Fitting a minibinder to a PepSY-like beta-lactamase inhibitor

An arginine stands on a beta strand of this target, a bacterial PepSY-like beta-lactamase inhibitor, offering both a positive charge and a long flank to lean against. Nearby strands carry phenylalanines and tyrosines, and an 85-residue minibinder is modelled with its first helix lying across them. Every structure here is a prediction, and every verdict on binding is computed from those structures rather than measured.

The target sequence: MKKILFLALITVSIAATAATDPASDVSFTVLNNFTAKFLKAENVDWKVTPQFIRASFTLNGKEMNAFYDSYGDLTAVTSKMDYSKLPERAIKAISLKYPFPPYQLIDCIEYRSAENEVSYYVSLLTEQETIVLQISPAGNVSEFKRMSN

The starting binder: SNSDANRSIIEKLIDEFPELMLLFKKTIKLVLAADSEMEDEVEKFKEKLEEAGKDPDKMREAFEEFVEDLPEDLQKLVVEFVQSQ

The two are predicted to dock like this:
Amino acid sequence: MKKILFLALITVSIAATAATDPASDVSFTVLNNFTAKFLKAENVDWKVTPQFIRASFTLNGKEMNAFYDSYGDLTAVTSKMDYSKLPERAIKAISLKYPFPPYQLIDCIEYRSAENEVSYYVSLLTEQETIVLQISPAGNVSEFKRMSN
Amino acid sequence: SNSDANRSIIEKLIDEFPELMLLFKKTIKLVLAADSEMEDEVEKFKEKLEEAGKDPDKMREAFEEFVEDLPEDLQKLVVEFVQSQ
């Protein structure tokens, strides 16, 4: 039973990968809601899957993603952000456990849900591995993912 | 353009969250439609999903535990549903 279910879950993501011309598949509801919320968004690139609709764009010099459900409702927004804007407690904790060098900061992203739940993510690189950290608004740091290079 | 190839590892991990959540919402609906007495199992699953946060591996583990707790006929139903997605 566990092996059969595990295999079924591994194959779930295959259907979401088709490359298409995604702007023509985006519903008018999503397009209207997006334009109203993200006025002056630039370089908008859409991904449409059965599970979500995502706009990837630049606004006020920031790289962002907006996620919409099948009803056209915004569910989450991600924004690339400056590492220096993380909670100070998190910056201190990261500097102690993951000193630079040998760690190299690659990316820092804010995730915000429609319910205003906020998380921050930092990716760090060494010669051997990539580490993704998850940071709470209170500044608690946890290891989200670790991958060998 | 293949924007997925240019996305950061964080952005790729975040994309998995809505995929899994939609699958899980549909699965809960399917199970409760087939057997309304499964409400306790569904509530336990929802609690484990909250504990998993947005970690796709922990979310998949919670789902596997949920299915394991179902009667065998419902397990088959869910596996067939998941494979059709």
């Amino acid at each position: 039973m566990k092996k059969i279910l595990f295999l079924a879950l591994i194959t779930v993501s295959i259907a979401a990968t088709a490359a298409t011309d995604p702007a023509s598949d985006v519903s008018f509801t999503v397009l209207n809601n997006f334009t109203a919320k993200f006025l002056k968004a630039e370089n908008v690139d859409w991904k449409v899957t059965p599970q979500f609709i995502r706009a990837s764009f630049t606004l006020n010099g920031k790289e962002m993603n907006a996620f919409y459900d099948s009803y056209g409702d915004l569910t989450a927004v991600t924004s690339k952000m400056d590492y220096s804007k993380l909670p100070e407690r998190a910056i201190k904790a990261i500097s102690l456990k993951y000193p630079f060098p040998p760690y190299q900061l690659i990316d820092c992203i804010e995730y915000r849900s429609a319910e205003n739940e906020v998380s921050y993510y930092v990716s760090l690189l060494t010669e051997q591995e990539t580490i993704v950290l998850q940071i709470s608004p209170a500044g608690n740091v946890s290891e989200f993912k670790r991958m060998s290079n | 353009s293949n924007s997925d190839a240019n996305r950061s590892i964080i952005e790729k991990l975040i994309d998995e969250f809505p995929e899994l959540m939609l699958l899980f919402k549909k699965t809960i609906k399917l199970v409760l439609a087939a057997d309304s007495e499964m409400e306790d199992e569904v509530e336990k699953f929802k609690e484990k999903l909250e504990e998993a946060g947005k970690d796709p591996d922990k979310m998949r583990e919670a789902f596997e535990e949920f299915v394991e707790d179902l009667p065998e006929d419902l397990q088959k139903l869910v596996v067939e549903f998941v494979q059709s997605q």

That arginine is the target's Arg54, and it forms salt bridges with the binder's Asp4 and Asp15. Along the binder's first helix, Ile10 sits among target residues including Ile109, Tyr121 and Val132, while Ile14 meets the target's Phe67, Thr78 and Tyr111. Farther on, the binder's Asp55 and Asp57 pair with target Lys145. Each round mutates the best binder so far, called the reference, beginning with this one.

Round 1 tries Leu13→Trp/Leu22→Asn, and computed binding goes down. In the reference, both leucines belong to the first helix, Leu13 resting against the target's Phe144 and Lys145 and Leu22 against its Gln51. The variant cannot be placed reliably, so its contacts are unknown. Tryptophan may be too bulky, or asparagine may weaken the helix.

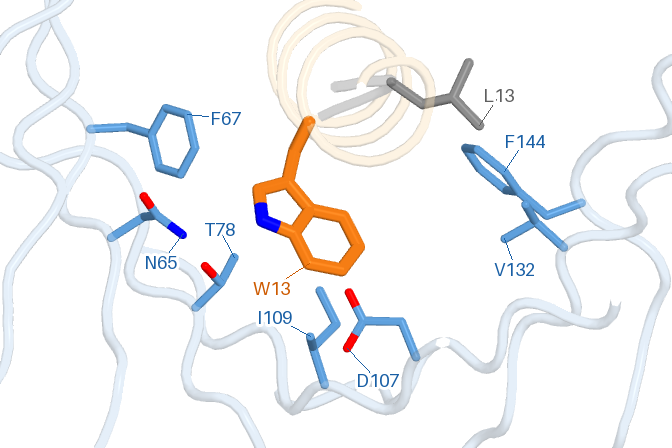
Leu13→Trp near target Phe67, Ile109, Val132 and Phe144, with the old side chain gray, the new one orange and target residues blue. These views use one predicted model apiece and draw its polar contacts as dashes; the discussion ignores those that don't recur across predictions.

With Arg7→Ala/Leu22→Ile, round 2 gives a design less likely to bind, by the model. Arg7, in the binder's opening loop, hydrogen-bonds to target Ser56 and Asn65 while lying against the similarly charged Arg54. Alanine removes the repulsion but also most of the side chain, and isoleucine changes the shape facing target Gln51. No dependable pose emerges to show which matters.

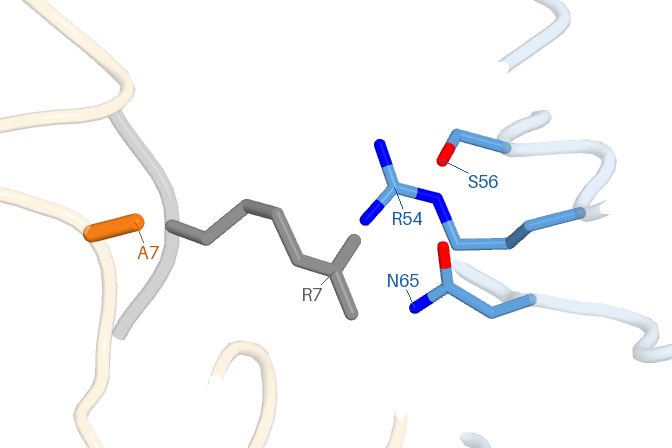
Arg7→Ala beside target Arg54, Ser56 and Asn65.

Round 3 combines Arg7→Lys/Ile10→Leu/Lys54→Phe and lowers computed binding. The binder's Ile10 is closely surrounded by the target's strands, and its loop residue Lys54 touches target Tyr111. Leucine branches differently from isoleucine and might fit that hollow poorly, but the variant's position is uncertain and any of the mutations could be responsible.

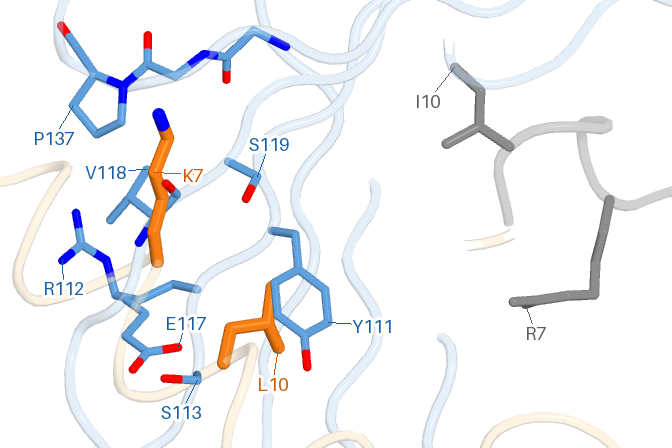
Ile10→Leu and Arg7→Lys, overlaid on the reference pose, with target Tyr111, Ser119 and Ile135.

Computed binding also falls in round 4, with Arg7→Lys/Glu68→Lys. Glu68, on the binder's third helix, forms a salt bridge with target Lys2, so reversing its charge could turn attraction into repulsion. Lysine at binder position 7 meanwhile keeps a positive charge where target Arg54 is close. Both are inferences, as the model finds no convincing placement.

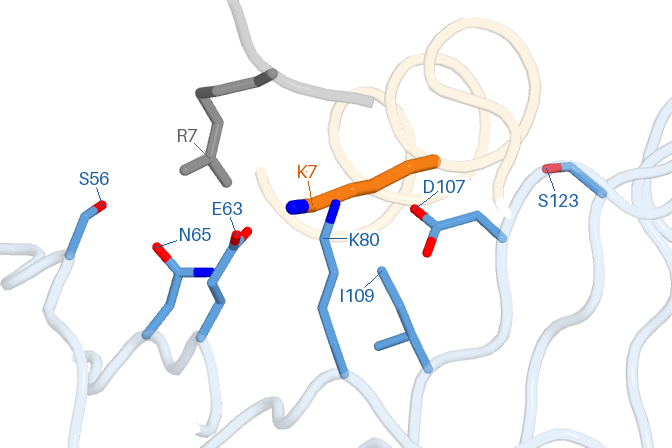
Arg7→Lys, overlaid on the reference pose, with target Ser56, Asn65 and Asp107.

Round 5, Glu64→Ile/Glu68→Asp, leaves computed binding about where it was. The binder's Glu64 only grazes target Phe6, so there may be little to lose, and aspartate preserves the charge that faced target Lys2. The variant's pose is too doubtful to confirm that the salt bridge survives. The reference stays.

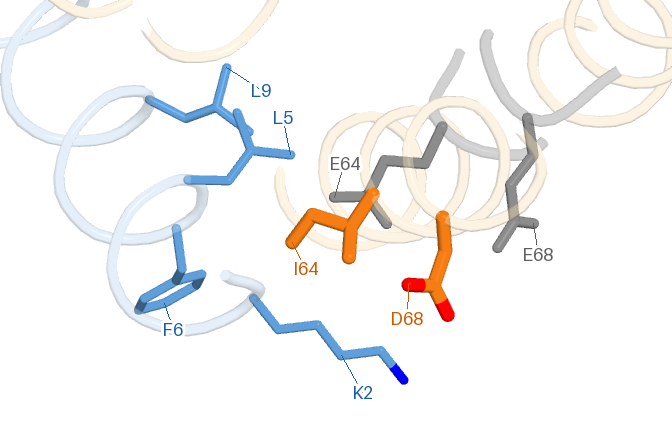
Glu64→Ile and Glu68→Asp with target Lys2, Leu5, Phe6 and Leu9.

In round 6, Glu11→Ser/Asp55→Thr/Glu64→Asn is about as likely to bind as the reference, by the model. Ser11 gives up glutamate's hydrogen bond to target Asn65, Thr55 stays against target Phe144 without the salt bridge to Lys145, and Asn64 brushes target Leu7. The binder shifts, losing Arg7's hydrogen bonds but bringing its Phe17 and Pro56 onto target Phe144. New nonpolar contact may offset the polar losses. The mutations are not kept.

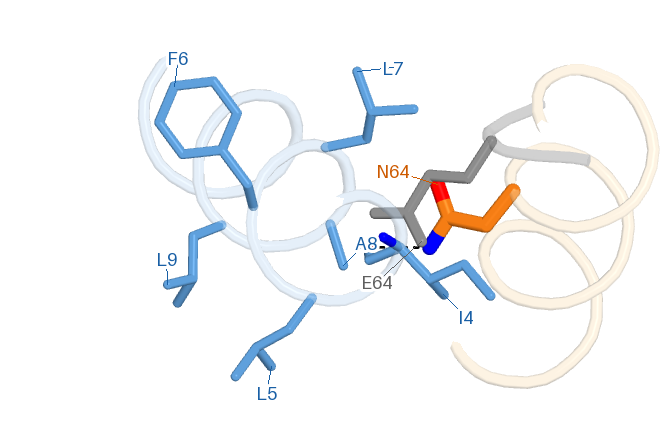
Glu64→Asn beside the target stretch from Ile4 to Leu9.

Round 7 brings Arg7→Leu/Glu19→Asp/Lys54→Met, and computed binding goes up. Leu7 still leans on target Arg54, giving up the old hydrogen bonds along with the clash of positive charges. Met54 reaches target Tyr121 as well as Tyr111, plausibly because a flexible, uncharged chain suits aromatic rings. The shorter Asp19 largely withdraws from target Gln51 and Phe52. Elsewhere, binder Ser3 gains a hydrogen bond to target Arg54, while binder Ser8 loses its bond to Asp107. Charge relief and better packing are both credible causes, and the round cannot separate them. All three mutations enter the new reference.

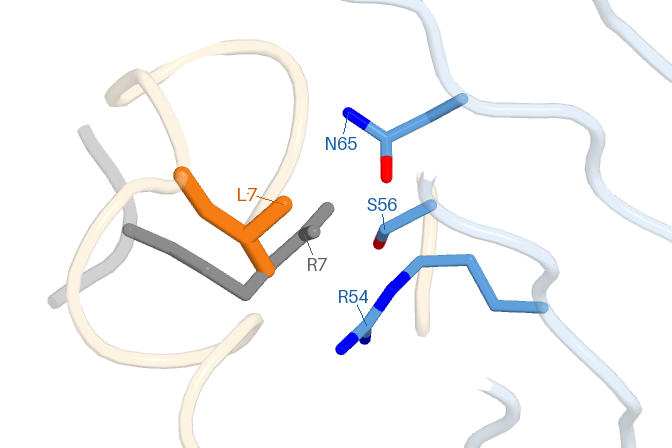
Arg7→Leu with target Arg54, Ser56 and Asn65.

Gln75→Leu, in round 8, makes no real difference to computed binding. Glutamine at this spot on the fourth helix has no consistent partner, whereas leucine meets target Phe6. That added nonpolar contact, away from the strands, apparently counts for little, and it is not carried forward.

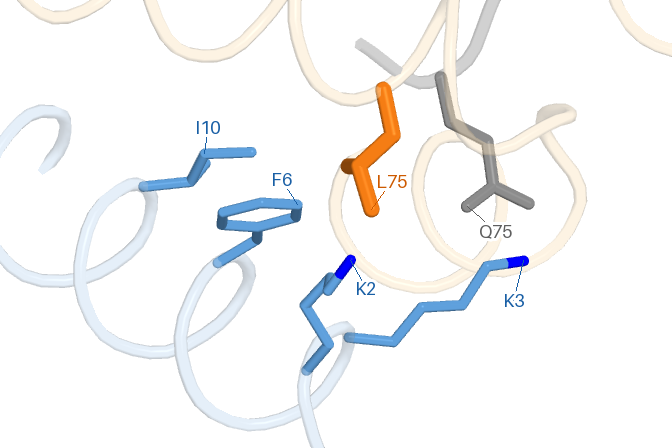
Gln75→Leu near target Lys2, Lys3, Phe6 and Ile10.

Round 9 tests Ile9→Arg, and computed binding drops sharply. In the current reference, Ile9 lies against target Val132 at the start of the first helix, its backbone hydrogen-bonded to target Asp107. The arginine variant has no trustworthy pose. A long, charged side chain probably serves badly where a compact one covered a nonpolar surface.

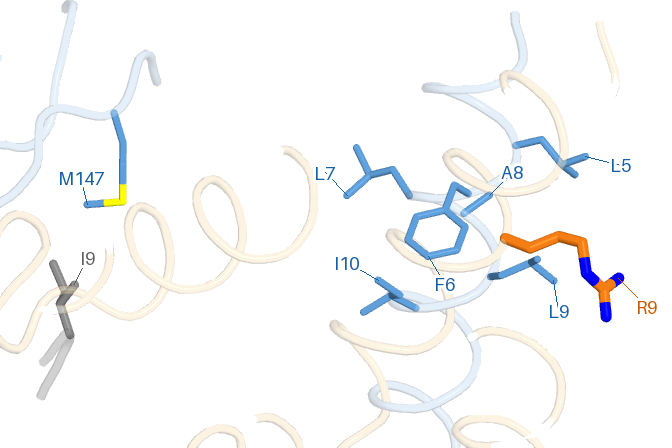
Ile9→Arg, overlaid on the reference pose, with target Phe6, Leu9 and Met147.

By the model, Glu11→His makes the round 10 design far less likely to bind. Glu11 hydrogen-bonds from the first helix to target Asn65 and Thr78, and with histidine the binder finds no settled position. Since serine was tolerated here in round 6, albeit with other mutations, lost bonds may be only part of the cause. The rigid ring may also fit poorly.

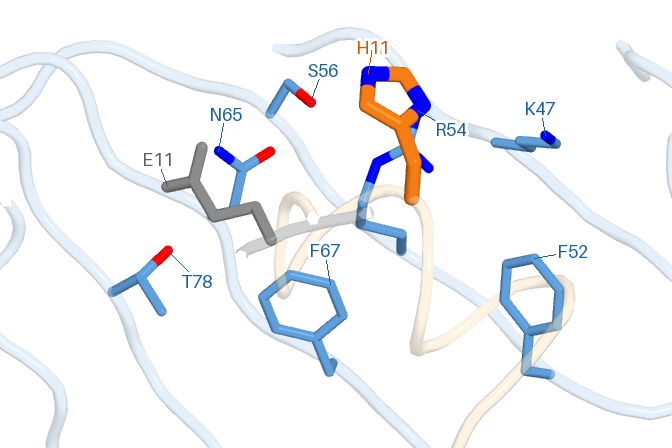
Glu11→His, overlaid on the reference pose, with target Arg54, Asn65, Phe67 and Thr78.

Round 11 introduces Ser3→Leu/Leu20→Gln/Leu22→Val, with a large fall in computed binding. Leucine lacks the hydroxyl of Ser3, which hydrogen-bonds to target Asp45 and Arg54. Glutamine puts a polar group where Leu20 touched the target's Ile14. Leu22 has no lasting contact in this reference, though valine is less comfortable in a helix. The variant cannot be placed with confidence, and the loss cannot be assigned to one mutation.

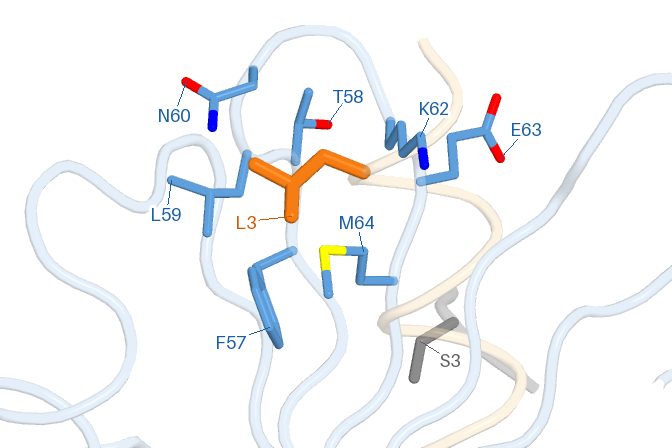
Ser3→Leu, overlaid on the reference pose, with target Phe57, Leu59 and Glu63.

Glu11→Arg sends computed binding steeply down in round 12. The acid that bonded to target Asn65 and Thr78 becomes a longer, positive side chain, and the predicted pose is unreliable. Taken with histidine and serine, this suggests that the position copes with a small residue better than with a bulky replacement.

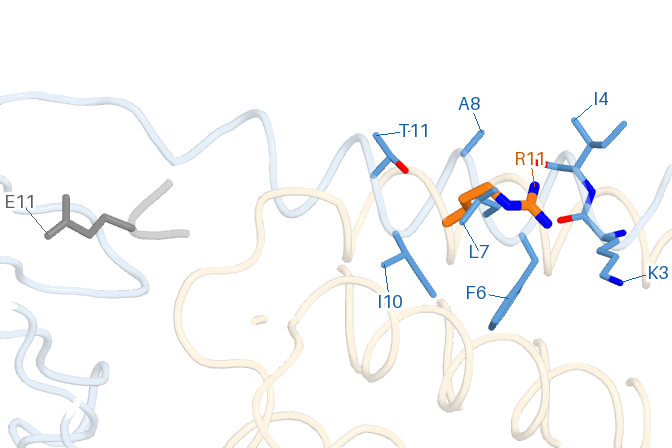
Glu11→Arg, overlaid on the reference pose, with target Phe6, Leu7 and Ile10.

Round 13 makes Ile14→Trp/Asp55→Trp, and the model rates the design much less likely to bind. The binder's Ile14 fits against target Phe67 and Tyr111, while Asp55 touches target Phe144 and pairs with Lys145. Large indole rings could crowd either site, and the charge for that salt bridge is gone. The variant's own contacts remain uncertain.

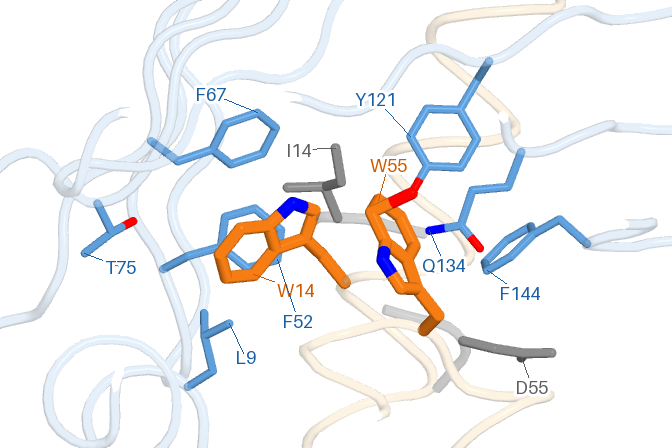
Asp55→Trp and Ile14→Trp among target Phe52, Phe67, Tyr121 and Phe144.

For Ser8→Glu, in round 14, computed binding goes down. This small residue in the opening loop nestles against target Asp107 and Ile109. Glutamate would bring extra length and a negative charge next to the aspartate, a likely source of repulsion, although there is no firm pose to check.

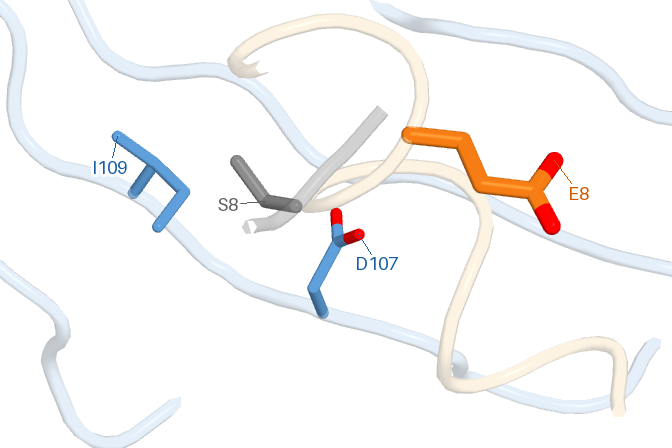
Ser8→Glu, overlaid on the reference pose, with target Asp107 and Ile109.

Round 15 pairs Ser3→Thr/Val78→Tyr, and the result is less likely to bind, by the model. Threonine retains a hydroxyl that could in principle reach target Asp45 and Arg54, and Val78, on the fourth helix, has no regular contact with the target. With the variant's placement unresolved, the contacts do not explain this loss.

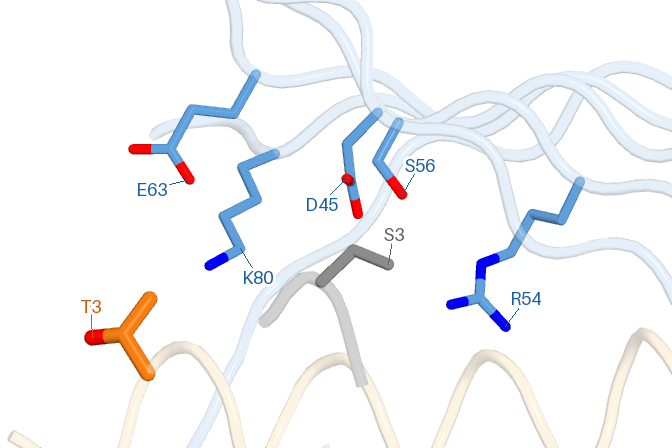
Ser3→Thr, overlaid on the reference pose, with target Asp45, Arg54 and Ser56.

Ile10→Thr/Asp15→Lys cuts computed binding heavily in round 16. Threonine is smaller and more polar than the isoleucine that lay against target Ile109, Tyr121 and Phe144. Lysine replaces a salt-bridge partner of target Arg54 with a like charge. Either could be why no clear pose forms.

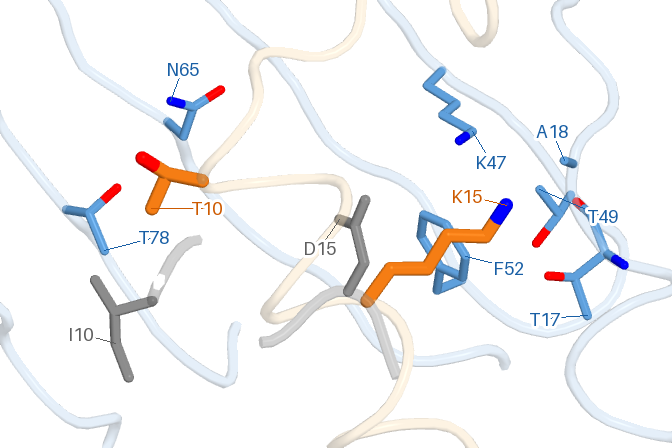
Ile10→Thr and Asp15→Lys, overlaid on the reference pose, with target Lys47, Phe52 and Asn65.

Round 17 tries Pro18→Met, and computed binding rises sharply. Proline touched only target Phe52, whereas methionine keeps that contact and extends to Phe67, Thr75 and Tyr111. Its flexible, nonpolar chain appears to fill an aromatic-lined space that proline left open. Removing a proline from the middle of the first helix may also steady the backbone. This mutation acts alone, so the gain belongs to it, and the variant becomes the reference.

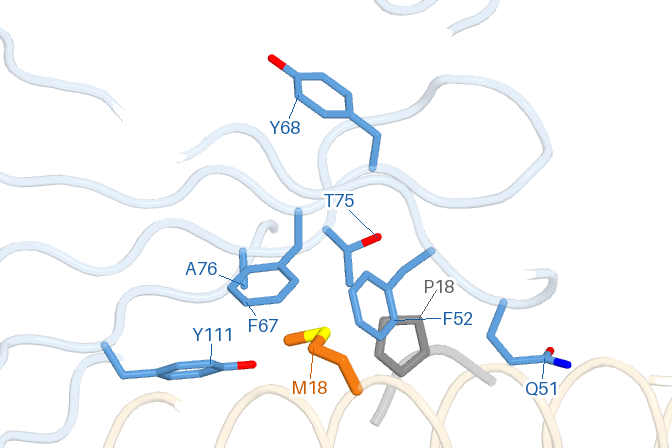
Pro18→Met among target Phe52, Phe67, Thr75 and Tyr111.

Computed binding holds about steady with Phe63→Gln in round 18. Both side chains reach from the third helix to the target's Ile10, and binder Asp15 picks up contact with target Phe67. An aromatic ring seems unnecessary at position 63, but the reference keeps its phenylalanine.

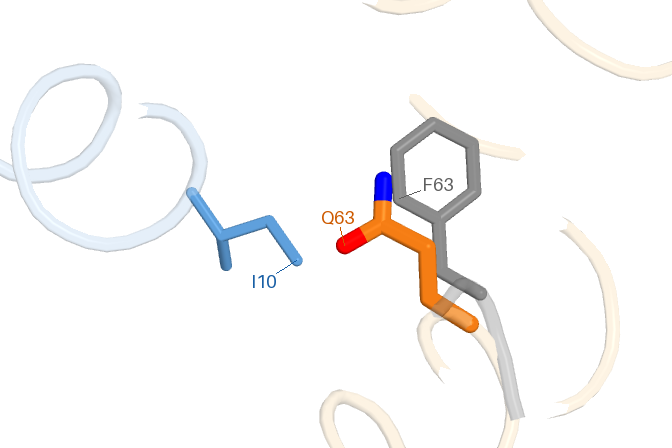
Phe63→Gln beside the target's Ile10.

In round 19, Leu22→Phe/Met54→Arg makes the design more likely to bind, by the model. Leu22 by now touches target Gln51, Phe52 and Asp69, and the larger phenylalanine adds Thr75. The binder's new Arg54 lies along target Tyr111 and Phe144 as methionine did, and hydrogen-bonds to Ser119 and Tyr121. Arginine plausibly suits this spot because its stem can follow the rings while its tip meets the hydroxyls. Neither mutation is tested alone, and both are kept.

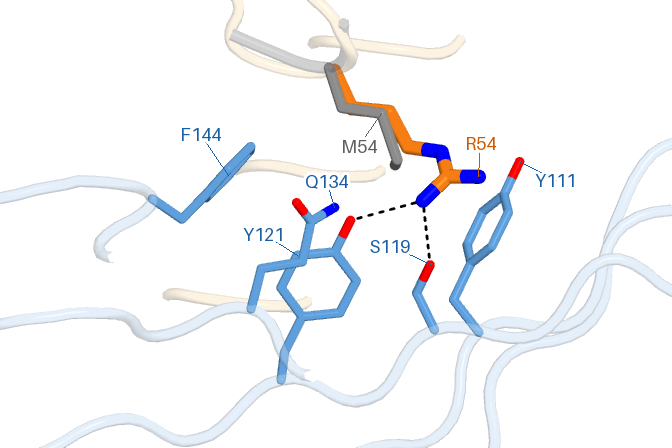
Met54→Arg with target Tyr111, Ser119, Tyr121 and Phe144.

That design is the best overall, with computed binding far above the start and a confidently predicted interface. Relative to the starting binder, it carries Arg7→Leu/Pro18→Met/Glu19→Asp/Leu22→Phe/Lys54→Arg.

The final binder: SNSDANLSIIEKLIDEFMDLMFLFKKTIKLVLAADSEMEDEVEKFKEKLEEAGRDPDKMREAFEEFVEDLPEDLQKLVVEFVQSQ

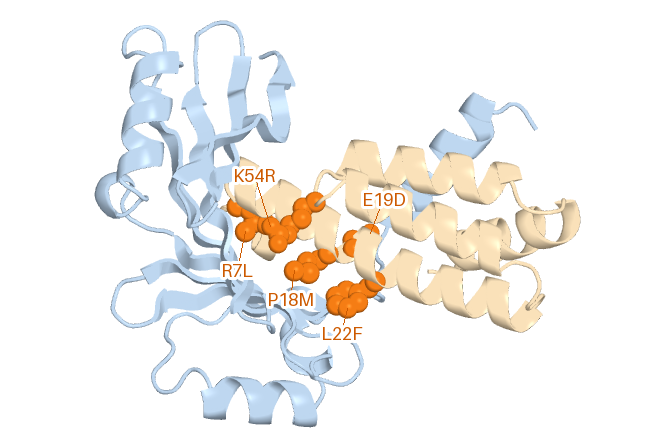
The whole final complex, with the target pale blue, the binder pale orange and side chains that differ from the start as orange spheres.

The predictions favor a binder whose first helix lays well-sized nonpolar side chains across the target's strands. Binder Ile9, Ile10, Leu13 and Ile14 form that face, and the clearest single gain comes from a long, flexible methionine at position 18, reaching target Phe52, Phe67 and Tyr111. With support only from combined mutations, the model also favors leucine at binder position 7 beside the target's Arg54, phenylalanine at 22, and a long side chain at 54 that can follow the target's tyrosines and offer hydrogen bonds.

Around that core, the favored design keeps its acids: Asp4 and Asp15 face target Lys47 and Arg54, Glu11 bonds to target Asn65, and Asp55 and Asp57 face target Lys145. Small serines remain at binder positions 3 and 8, while the changes tried on the third and fourth helices bring no predicted gain. The model argues most directly against arginine at binder position 9, histidine or arginine at 11, and glutamate at 8. Less certainly, it also disfavors tryptophan in the closely fitted core, a polar residue at 10, and positive charges where acids met the target's arginine and lysines.